# Mutating a minibinder against a bacterial cupin domain

A tryptophan in a loop of the target, a bacterial cupin type-2 domain-containing protein, is the landmark of the site examined here. Against it sits a 76-residue minibinder. All structures and binding outcomes are computed predictions, not measurements.

Target sequence: MEKDTLSTAVSEPVILRNGSQPSIKGPDAWFTGTVRIDPLFPAHTPARASSAYVTFEPGSRTAWHTHPLGQALIITAGVGRVQVQGGPIQEVRPGDTVWFPPYVKHWHGAAPGVAMTHISVAEEEGGNNVEWLEKVTEEQYTGN

Starting binder sequence: MTREEIVEEVKDYIMVRWVLSPEEAEEIIREAEEEHPGLIYGEDGSFDPRAFFRASNKVAARWFARHGREIHPLSV

Structure prediction before any mutation:
């Protein structure tokens, strides 16, 4: 990394206050059901990780997708479902963490009767941190 | 959903994903549609989210380069 921009280091943390960044609805393009996205931290170069809270109403979920450098989820409320392609649907609860390895096709969302909130953390590679794929059908979501 | 509702949702996502103004996000969407006619409507008038996502990412990368800015997508 270049050292020509070295300056006096900031002696205090950067604090992003809860409520200081707008929430958005997870678009129907890549989510089924009602989903809220609440930004957390952006990438702070040279670090490449960024994060958001994502809140899923019962039955709602992401599309199938991949992450070039993987994705970590930290479950903070409710009851969730996760699945990697080819594997079983697995239930997750507050305090659980989930790691999806790079390029593994997966989805996540709330259980059928209970909402779920998780923190998502992923790194970017070359300006990309996700590849959105097809929607998760009702049959796929239920495991039928 | 109507085309207008789809565009509004993906615009909001793009704004949050890349920390852009509404006008900047609209510009990226417009450029993506110009390069890929029918992108939101598809051949049968339907929306193809995968095609849109790939095209808009490429347009966004060029947009950021043109404006001398680095692209750093927010993780969702």
């Amino acid at each position: 990394m270049e050292k020509d921009t070295l300056s006096t280091a900031v002696s205090e943390p950067v604090i992003l206050r809860n409520g200081s960044q707008p929430s958005i609805k997870g678009p129907d393009a890549w989510f089924t059901g009602t989903v809220r996205i609440d930004p957390l931290f952006p990438a702070h170069t040279p670090a490449r990780a960024s994060s958001a809270y994502v809140t899923f109403e019962p039955g709602s979920r992401t599309a199938w997708h991949t992450h070039p450098l993987g994705q970590a989820l930290i479950i903070t409320a409710g009851v969730g479902r996760v699945q990697v392609q080819g594997g079983p649907i697995q239930e997750v609860r507050p305090g659980d963490t989930v790691w999806f390895p790079p390029y593994v096709k997966h989805w996540h969302g709330a259980a059928p009767g209970v909402a779920m909130t998780h923190i998502s953390v992923a790194e970017e590679e070359g300006g990309n941190n996700v590849e959105w794929l097809e929607k998760v059908t009702e049959e796929q979501y239920t495991g039928n | 959903m109507t085309r207008e509702e789809i565009v509004e949702e993906v615009k909001d996502y793009i704004m949050v994903r890349w920390v852009l103004s509404p006008e900047e996000a609209e510009e990226i969407i417009r450029e993506a549609e110009e390069e890929h006619p029918g992108l939101i409507y598809g051949e049968d008038g339907s929306f193809d989210p995968r095609a849109f996502f790939r095209a808009s990412n490429k347009v966004a990368a060029r947009w950021f380069a043109r404006h001398g800015r680095e692209i750093h997508p927010l993780s969702v």

The binder's first and third helices surround that tryptophan, target Trp30, while its C-terminal tail reaches the strands bearing target Ser50 and Ser120. Each mutant is made from, and compared with, the template, meaning the best design so far.

## R54L

Binder Arg54, in helix 3, forms a salt bridge with target Glu131. If R54L is engineered into the binder, the target is predicted to find it a much looser partner, and the template stands. The mutant has no reliably modelled placement. Leucine cannot pair with a carboxylate, so the lost salt bridge is the likely cause.

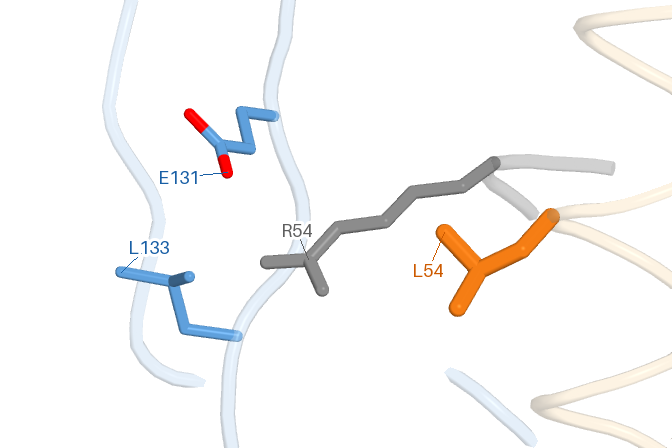
R54L beside target Glu131 and Leu133, with the old side chain in gray, the new one in orange and target residues in blue, as in all close-ups. Here and below, any dashes link polar atoms that lie close in one sampled model; the text follows the consensus of the predictions, so the two can differ.

## V76M

Val76, the binder's last residue, rests against target Ile37 and hydrogen-bonds through its backbone to target Ser120. V76M sharply reduces predicted binding and is discarded. Methionine keeps Ile37 and reaches target Phe31 and Trp132, but the Ser120 bond disappears. Elsewhere, binder Arg17 gains a hydrogen bond to target Asn128, and binder Asp12 leaves target Ile24. The longer side chain may displace the tail.

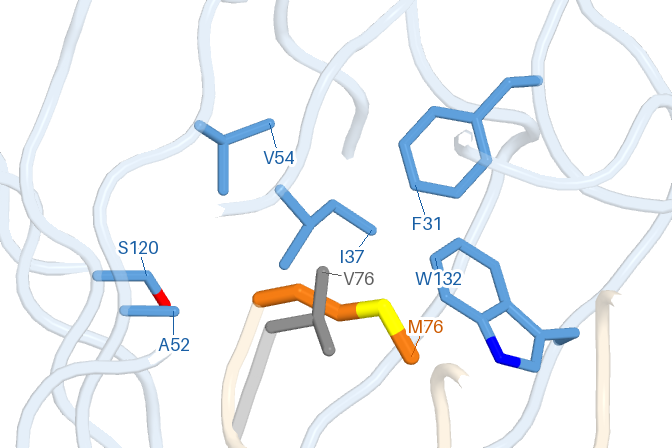
V76M among target Phe31, Ile37, Ser120 and Trp132.

## Y13W/E70D

Binder Tyr13, in helix 1, lies against target Pro27 and Trp30 and hydrogen-bonds to Trp132; binder Glu70, in the tail, only grazes target Thr45. With Y13W/E70D, the binder is expected to grip the target far worse, and neither mutation is kept. No dependable complex emerges. Replacing the tyrosine with a bulkier ring that lacks its hydroxyl is the likelier cause, although the mutations are not separated.

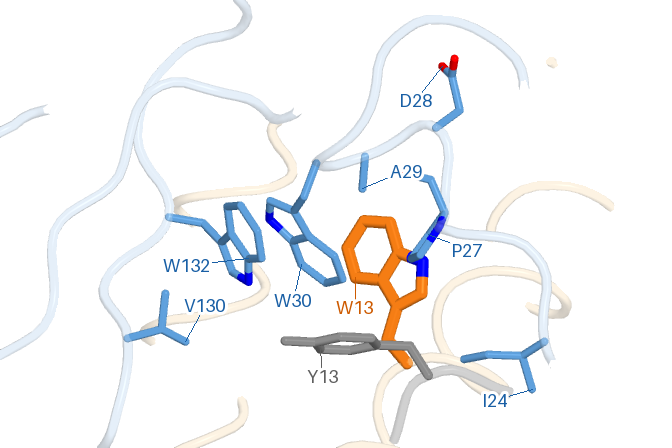
Y13W, overlaid on the template's pose, near target Pro27, Trp30 and Trp132.

## F53L/N57L

In binder helix 3, Phe53 contacts target Trp30, Val130 and Trp132, while Asn57 just brushes target Asn128. The F53L/N57L mutant is predicted to be a much looser partner and is dropped. Its position on the target is uncertain. One leucine reshapes a hydrophobic contact and the other removes a polar amide, and either could be responsible.

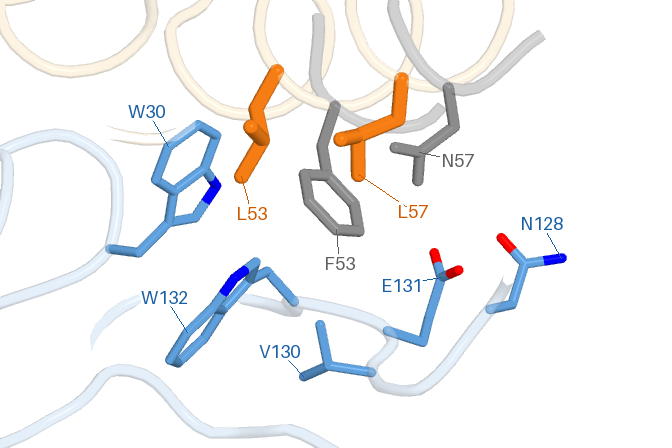
F53L/N57L, overlaid on the template's pose, near target Trp30, Asn128, Val130 and Trp132.

## F53S

F53S removes the binder ring that meets target Trp30, Val130 and Trp132. It does essentially nothing to predicted binding, and the template is retained. Serine still touches both tryptophans but loses Val130. Binder Tyr13 picks up target Ile37, binder Ile71 picks up target Gly127, and binder Pro49 trades packing against Trp30 for a backbone hydrogen bond, although binder Asp12 leaves target Ile24. These adjustments may compensate for the ring, which appears dispensable.

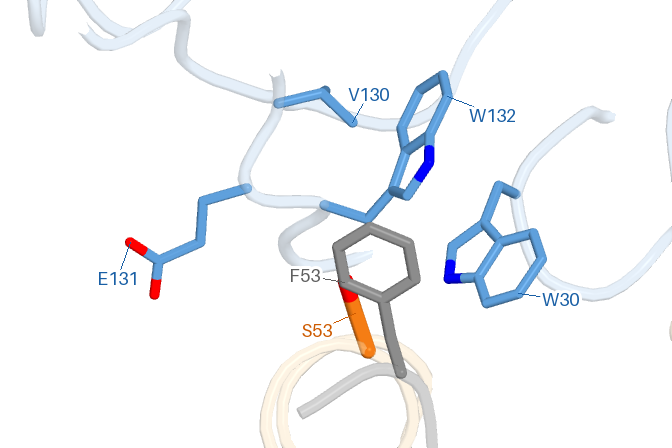
F53S beside target Trp30, Val130 and Trp132.

## E9K/F53L

Binder Glu9, in helix 1, forms a salt bridge with target Lys25, touches Pro27 and hydrogen-bonds to the Asp28 backbone; binder Phe53 meets target Val130 and both tryptophans. With E9K/F53L, the predicted grip is far worse, and the pair is rejected. The mutant finds no trustworthy placement. Lysine facing Lys25 would turn attraction into repulsion, but F53L also appears in an earlier poor mutant, so the charge reversal cannot take sole blame.

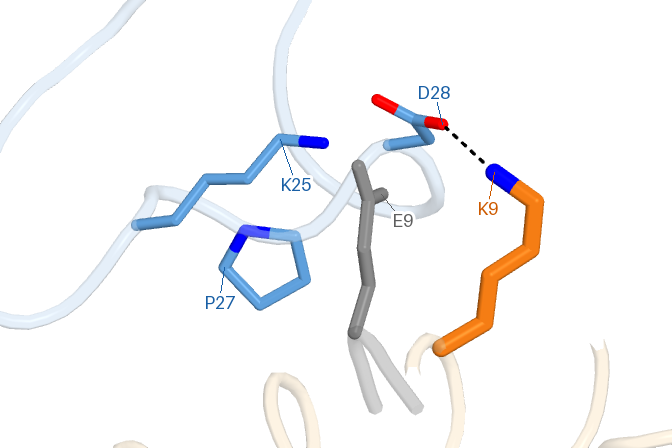
E9K beside target Lys25, Pro27 and Asp28.

## P49N/P73H

Binder Pro49, in helix 3, sits against target Ala29 and Trp30. In the binder's tail, Pro73 nestles against target Glu124 and Gly127 to Asn129, with backbone hydrogen bonds to Ser50 and Asn129. If P49N/P73H is introduced, the target is expected to find the binder a far looser partner, so both prolines stay. No clear binding mode results. Proline restrains the backbone and offers a compact nonpolar surface, and losing that at either position could matter.

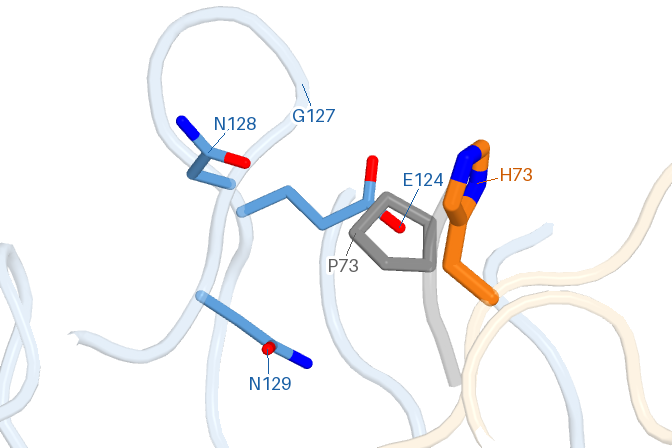
P73H beside target Glu124, Gly127, Asn128 and Asn129.

## F52W

Binder Phe52, in helix 3, leans on target Trp30. F52W greatly reduces computed binding and is not adopted. The new tryptophan makes no persistent target contact. Binder Glu9 loses target Lys25 and Pro27, and binder Met1 loses Asp28, while binder Val16, Glu70 and Leu74 gain target Ile37, Thr45 and Ala52, respectively. The larger ring seems to shift the binder out of its original seat.

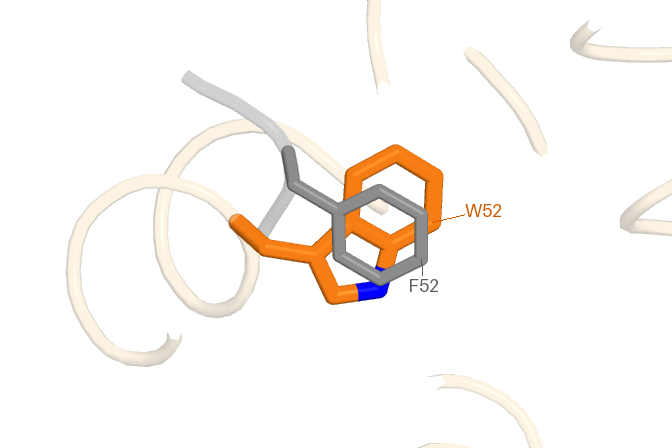
F52W, with the old binder overlaid on the new pose and no target residue near enough to draw.

## S75A

Binder Ser75, in the tail, lies against target Ser50 and Ala122. It hydrogen-bonds to Ser120 and the Ala122 backbone, and through its own backbone to Ser50. With S75A, the binder is predicted to grip the target better, and this mutant becomes the template.

Alanine gives up the hydroxyl's bonds, keeps the packing and the Ser50 bond, and adds a backbone-to-backbone hydrogen bond with target Ala52. The smaller side chain probably lets the tail settle against the strand, with no hydroxyl to strip of water.

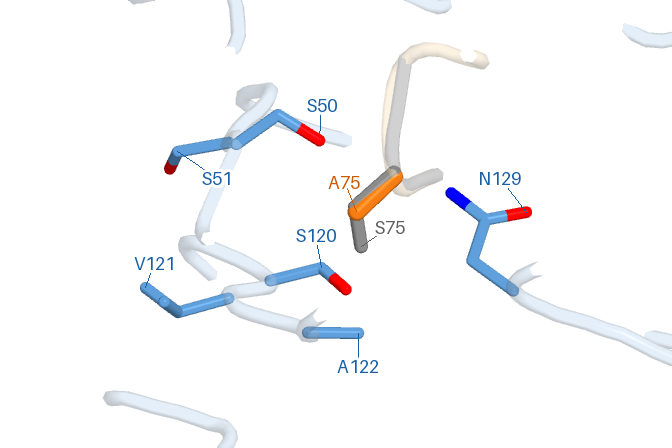
S75A among target Ser50, Ser51, Ser120 and Ala122.

## H72E/L74Y

In the binder's tail, His72 hydrogen-bonds to target Thr45 and Glu124, while Leu74 touches target Pro39 and bonds through its backbone to Asn129. H72E/L74Y makes a looser predicted partner, and the S75A template stands.

Glu72 touches only target Pro42. Tyr74 spreads over target Pro39 to Pro42 and hydrogen-bonds to Gln21, but lacks the Asn129 bond. Binder Pro73 also loses its bond to target Ser50, and binder Tyr13 its bond to Trp132. Repulsion from Glu124, the tyrosine's bulk, or both may pull the tail out of register.

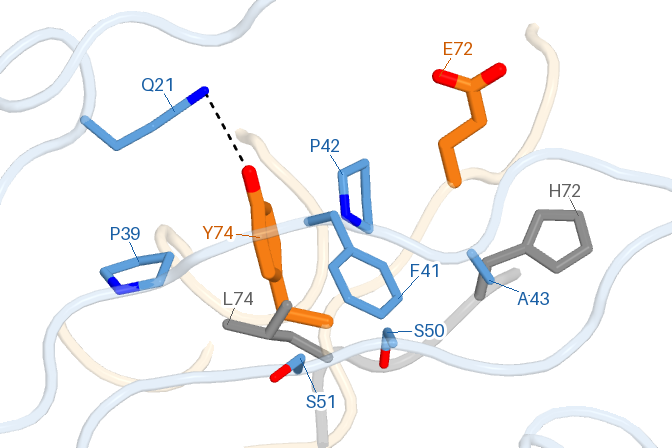
H72E/L74Y near target Gln21, Pro39, Phe41 and Pro42.

## R54P

R54P replaces the binder arginine that pairs with target Glu131. Its effect on modelled binding is a steep reduction, and the template is unchanged. The complex is poorly defined. Proline may distort helix 3, but the similar result with leucine points to the missing salt bridge as a shared cause.

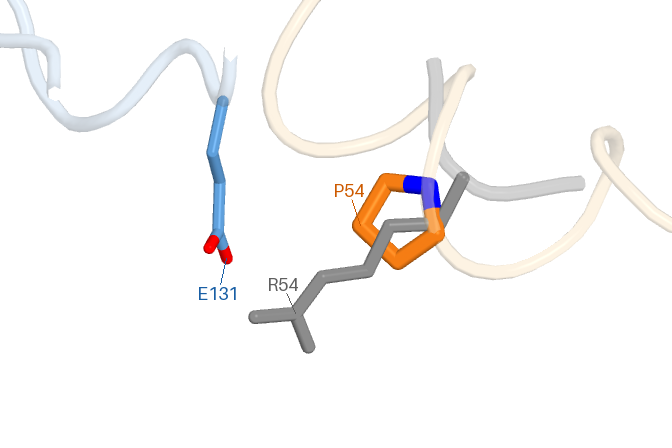
R54P, overlaid on the template's pose, beside target Glu131.

## V10I/A75S

Binder Val10, in helix 1, touches target Trp30, and binder Ala75 holds its backbone against target Ser50 and Ala52. With V10I/A75S, the expected grip is far worse, and the mutant is set aside. It has no dependable placement. Restoring serine presumably forfeits the earlier gain, but the starting design docks with that serine and differs from this mutant only at position 10. Isoleucine's shape may therefore fit poorly beside Trp30.

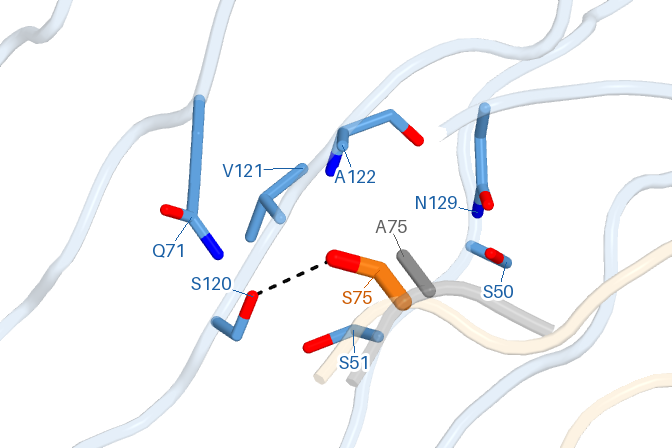
A75S among target Ser50, Ser120, Ala122 and Asn129.

## R50W/L74Q

Binder Arg50, in helix 3, lightly skims target Glu131 to Leu133, while binder Leu74 contacts target Pro39 and Asn129. If R50W/L74Q is built in, the target is predicted to find the binder a much looser partner, and both mutations are discarded. No convincing complex forms in the prediction. Glutamine puts a polar group against nonpolar Pro39, and tryptophan swaps charge for rigid bulk; their contributions are unresolved.

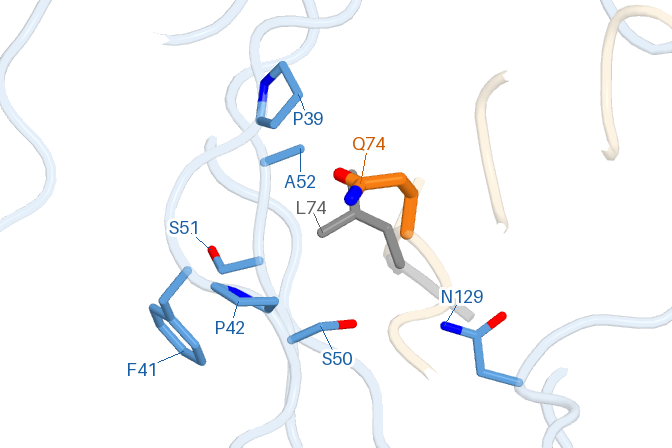
L74Q near target Pro39, Phe41, Pro42 and Asn129.

## R54P/V76M

Binder Arg54 pairs with target Glu131, and binder Val76 touches target Ile37, its backbone now bonding to both Gln71 and Ser120. R54P/V76M severely reduces predicted binding and is not carried forward. Its docking is unreliable. Each mutation has already fared badly alone, and neither appears to offset the other.

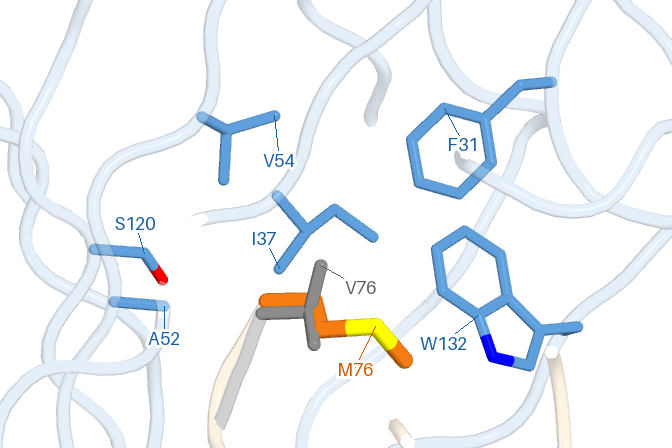
V76M among target Phe31, Ile37, Ser120 and Trp132.

## F53R

Binder Phe53 still occupies the patch formed by target Trp30, Val130 and Trp132. With F53R, the binder is computed to grip far worse, so phenylalanine remains. No settled placement is found. Since serine is tolerated here, losing the ring is an unlikely explanation; more plausibly, a long, charged side chain does not suit this hydrophobic patch.

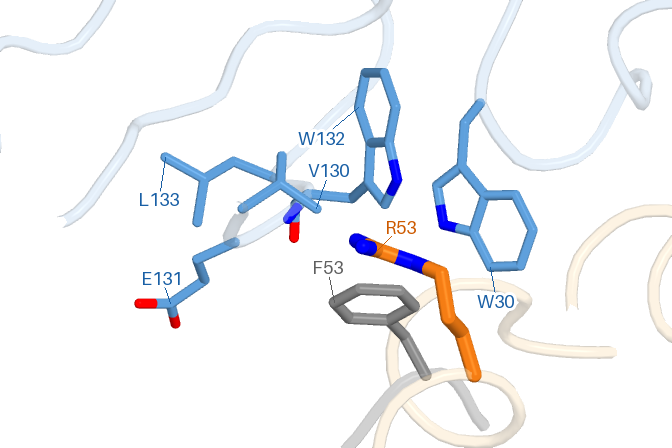
F53R, overlaid on the template's pose, near target Trp30, Val130 and Trp132.

## V76L

V76L lengthens the terminal binder residue, which meets target Ile37, Gln71 and Ser120. The mutant is predicted to be a far looser partner and is rejected. Leucine keeps Ile37 and the Ser120 bond and reaches target Trp30, Phe31 and Trp132, but loses the Gln71 bond. Helix 1 rearranges its contacts, with binder Glu9 leaving target Lys25 and Pro27. As with methionine, extra reach seems to disturb the fit elsewhere.

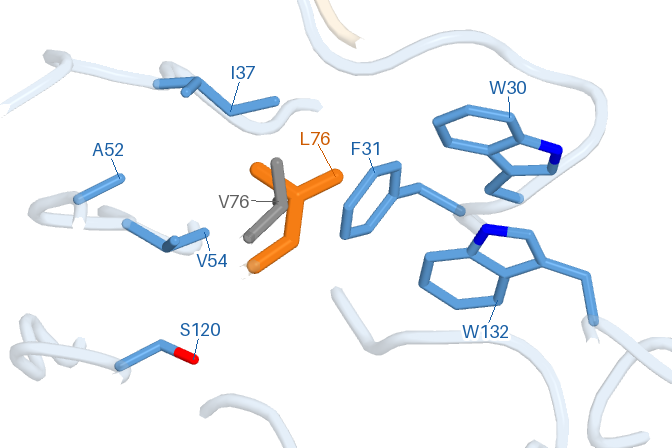
V76L among target Trp30, Phe31, Ile37, Ser120 and Trp132.

## A75K

Binder Ala75 is tucked between target Ser50 and Ala122, with backbone bonds to Ser50 and Ala52. A75K cuts predicted binding drastically, and alanine is kept. The mutant cannot be placed with confidence. A space that favors alanine even over serine probably has no room for a long, charged lysine.

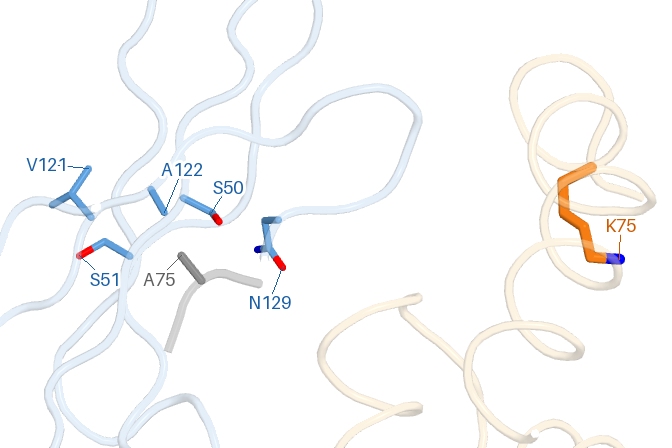
A75K, overlaid on the template's pose, near target Ser50, Ser51 and Ala122.

## V10L/V16I

In binder helix 1, Val10 touches target Trp30 and Val16 touches target Ile24. With V10L/V16I, the binder is expected to grip the target better, and the mutant becomes the template. Leu10 keeps the Trp30 contact, while Ile16 spans target Ile24 and Pro39. Slightly larger aliphatic groups may fill these surfaces more fully, and leucine, which branches farther from the backbone than isoleucine, may fit position 10 better. Neither mutation can be credited alone.

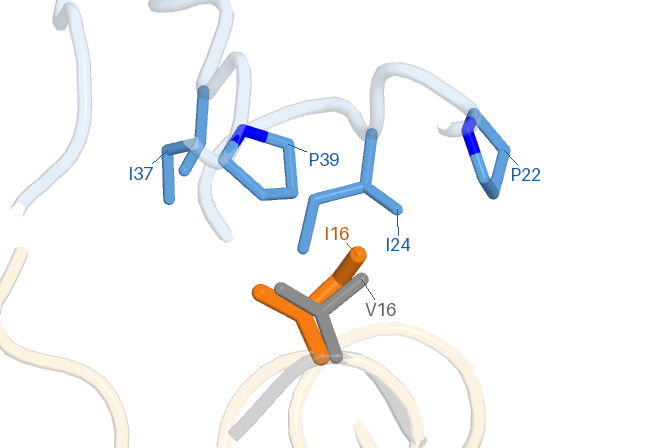
V16I among target Pro22, Ile24, Ile37 and Pro39.

## What the target wants from a binder

The best design overall carries V10L/V16I/S75A. It is predicted to bind better than the starting design, and its interface is modelled with confidence.

Final binder sequence: MTREEIVEELKDYIMIRWVLSPEEAEEIIREAEEEHPGLIYGEDGSFDPRAFFRASNKVAARWFARHGREIHPLAV

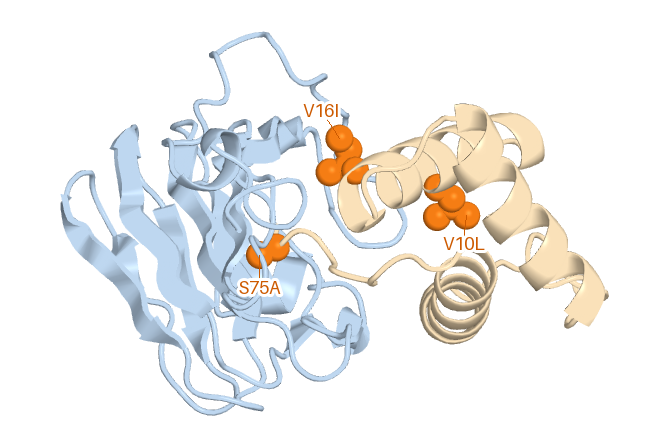
The final complex, with the target in pale blue, the binder in pale orange and the side chains that differ from the start as orange spheres.

The predictions favor well-fitted nonpolar and aromatic surfaces around target Trp30, supplied by binder Leu10, Tyr13, Pro49 and Phe52, with Ile16 covering target Ile24 and Pro39. Binder position 53 accepts phenylalanine or serine, but not arginine. Flanking this patch, they favor binder Arg54 opposite target Glu131 and, less certainly, binder Glu9 opposite target Lys25.

In the tail, they favor small side chains that let the backbone bond to the target: alanine at 75, beside target Ser50 and Ala52, and valine at 76, beside target Ile37 and Ser120. Binder His72, Pro73 and Leu74 also look worth keeping, though each is changed only in a double mutant.

They disfavor removing the charge at binder position 54, enlarging the ring at 52, and lengthening the side chains at 75 or 76. Additional contacts appear to be of little use when they come at the cost of the salt bridges or the tail's backbone hydrogen bonds.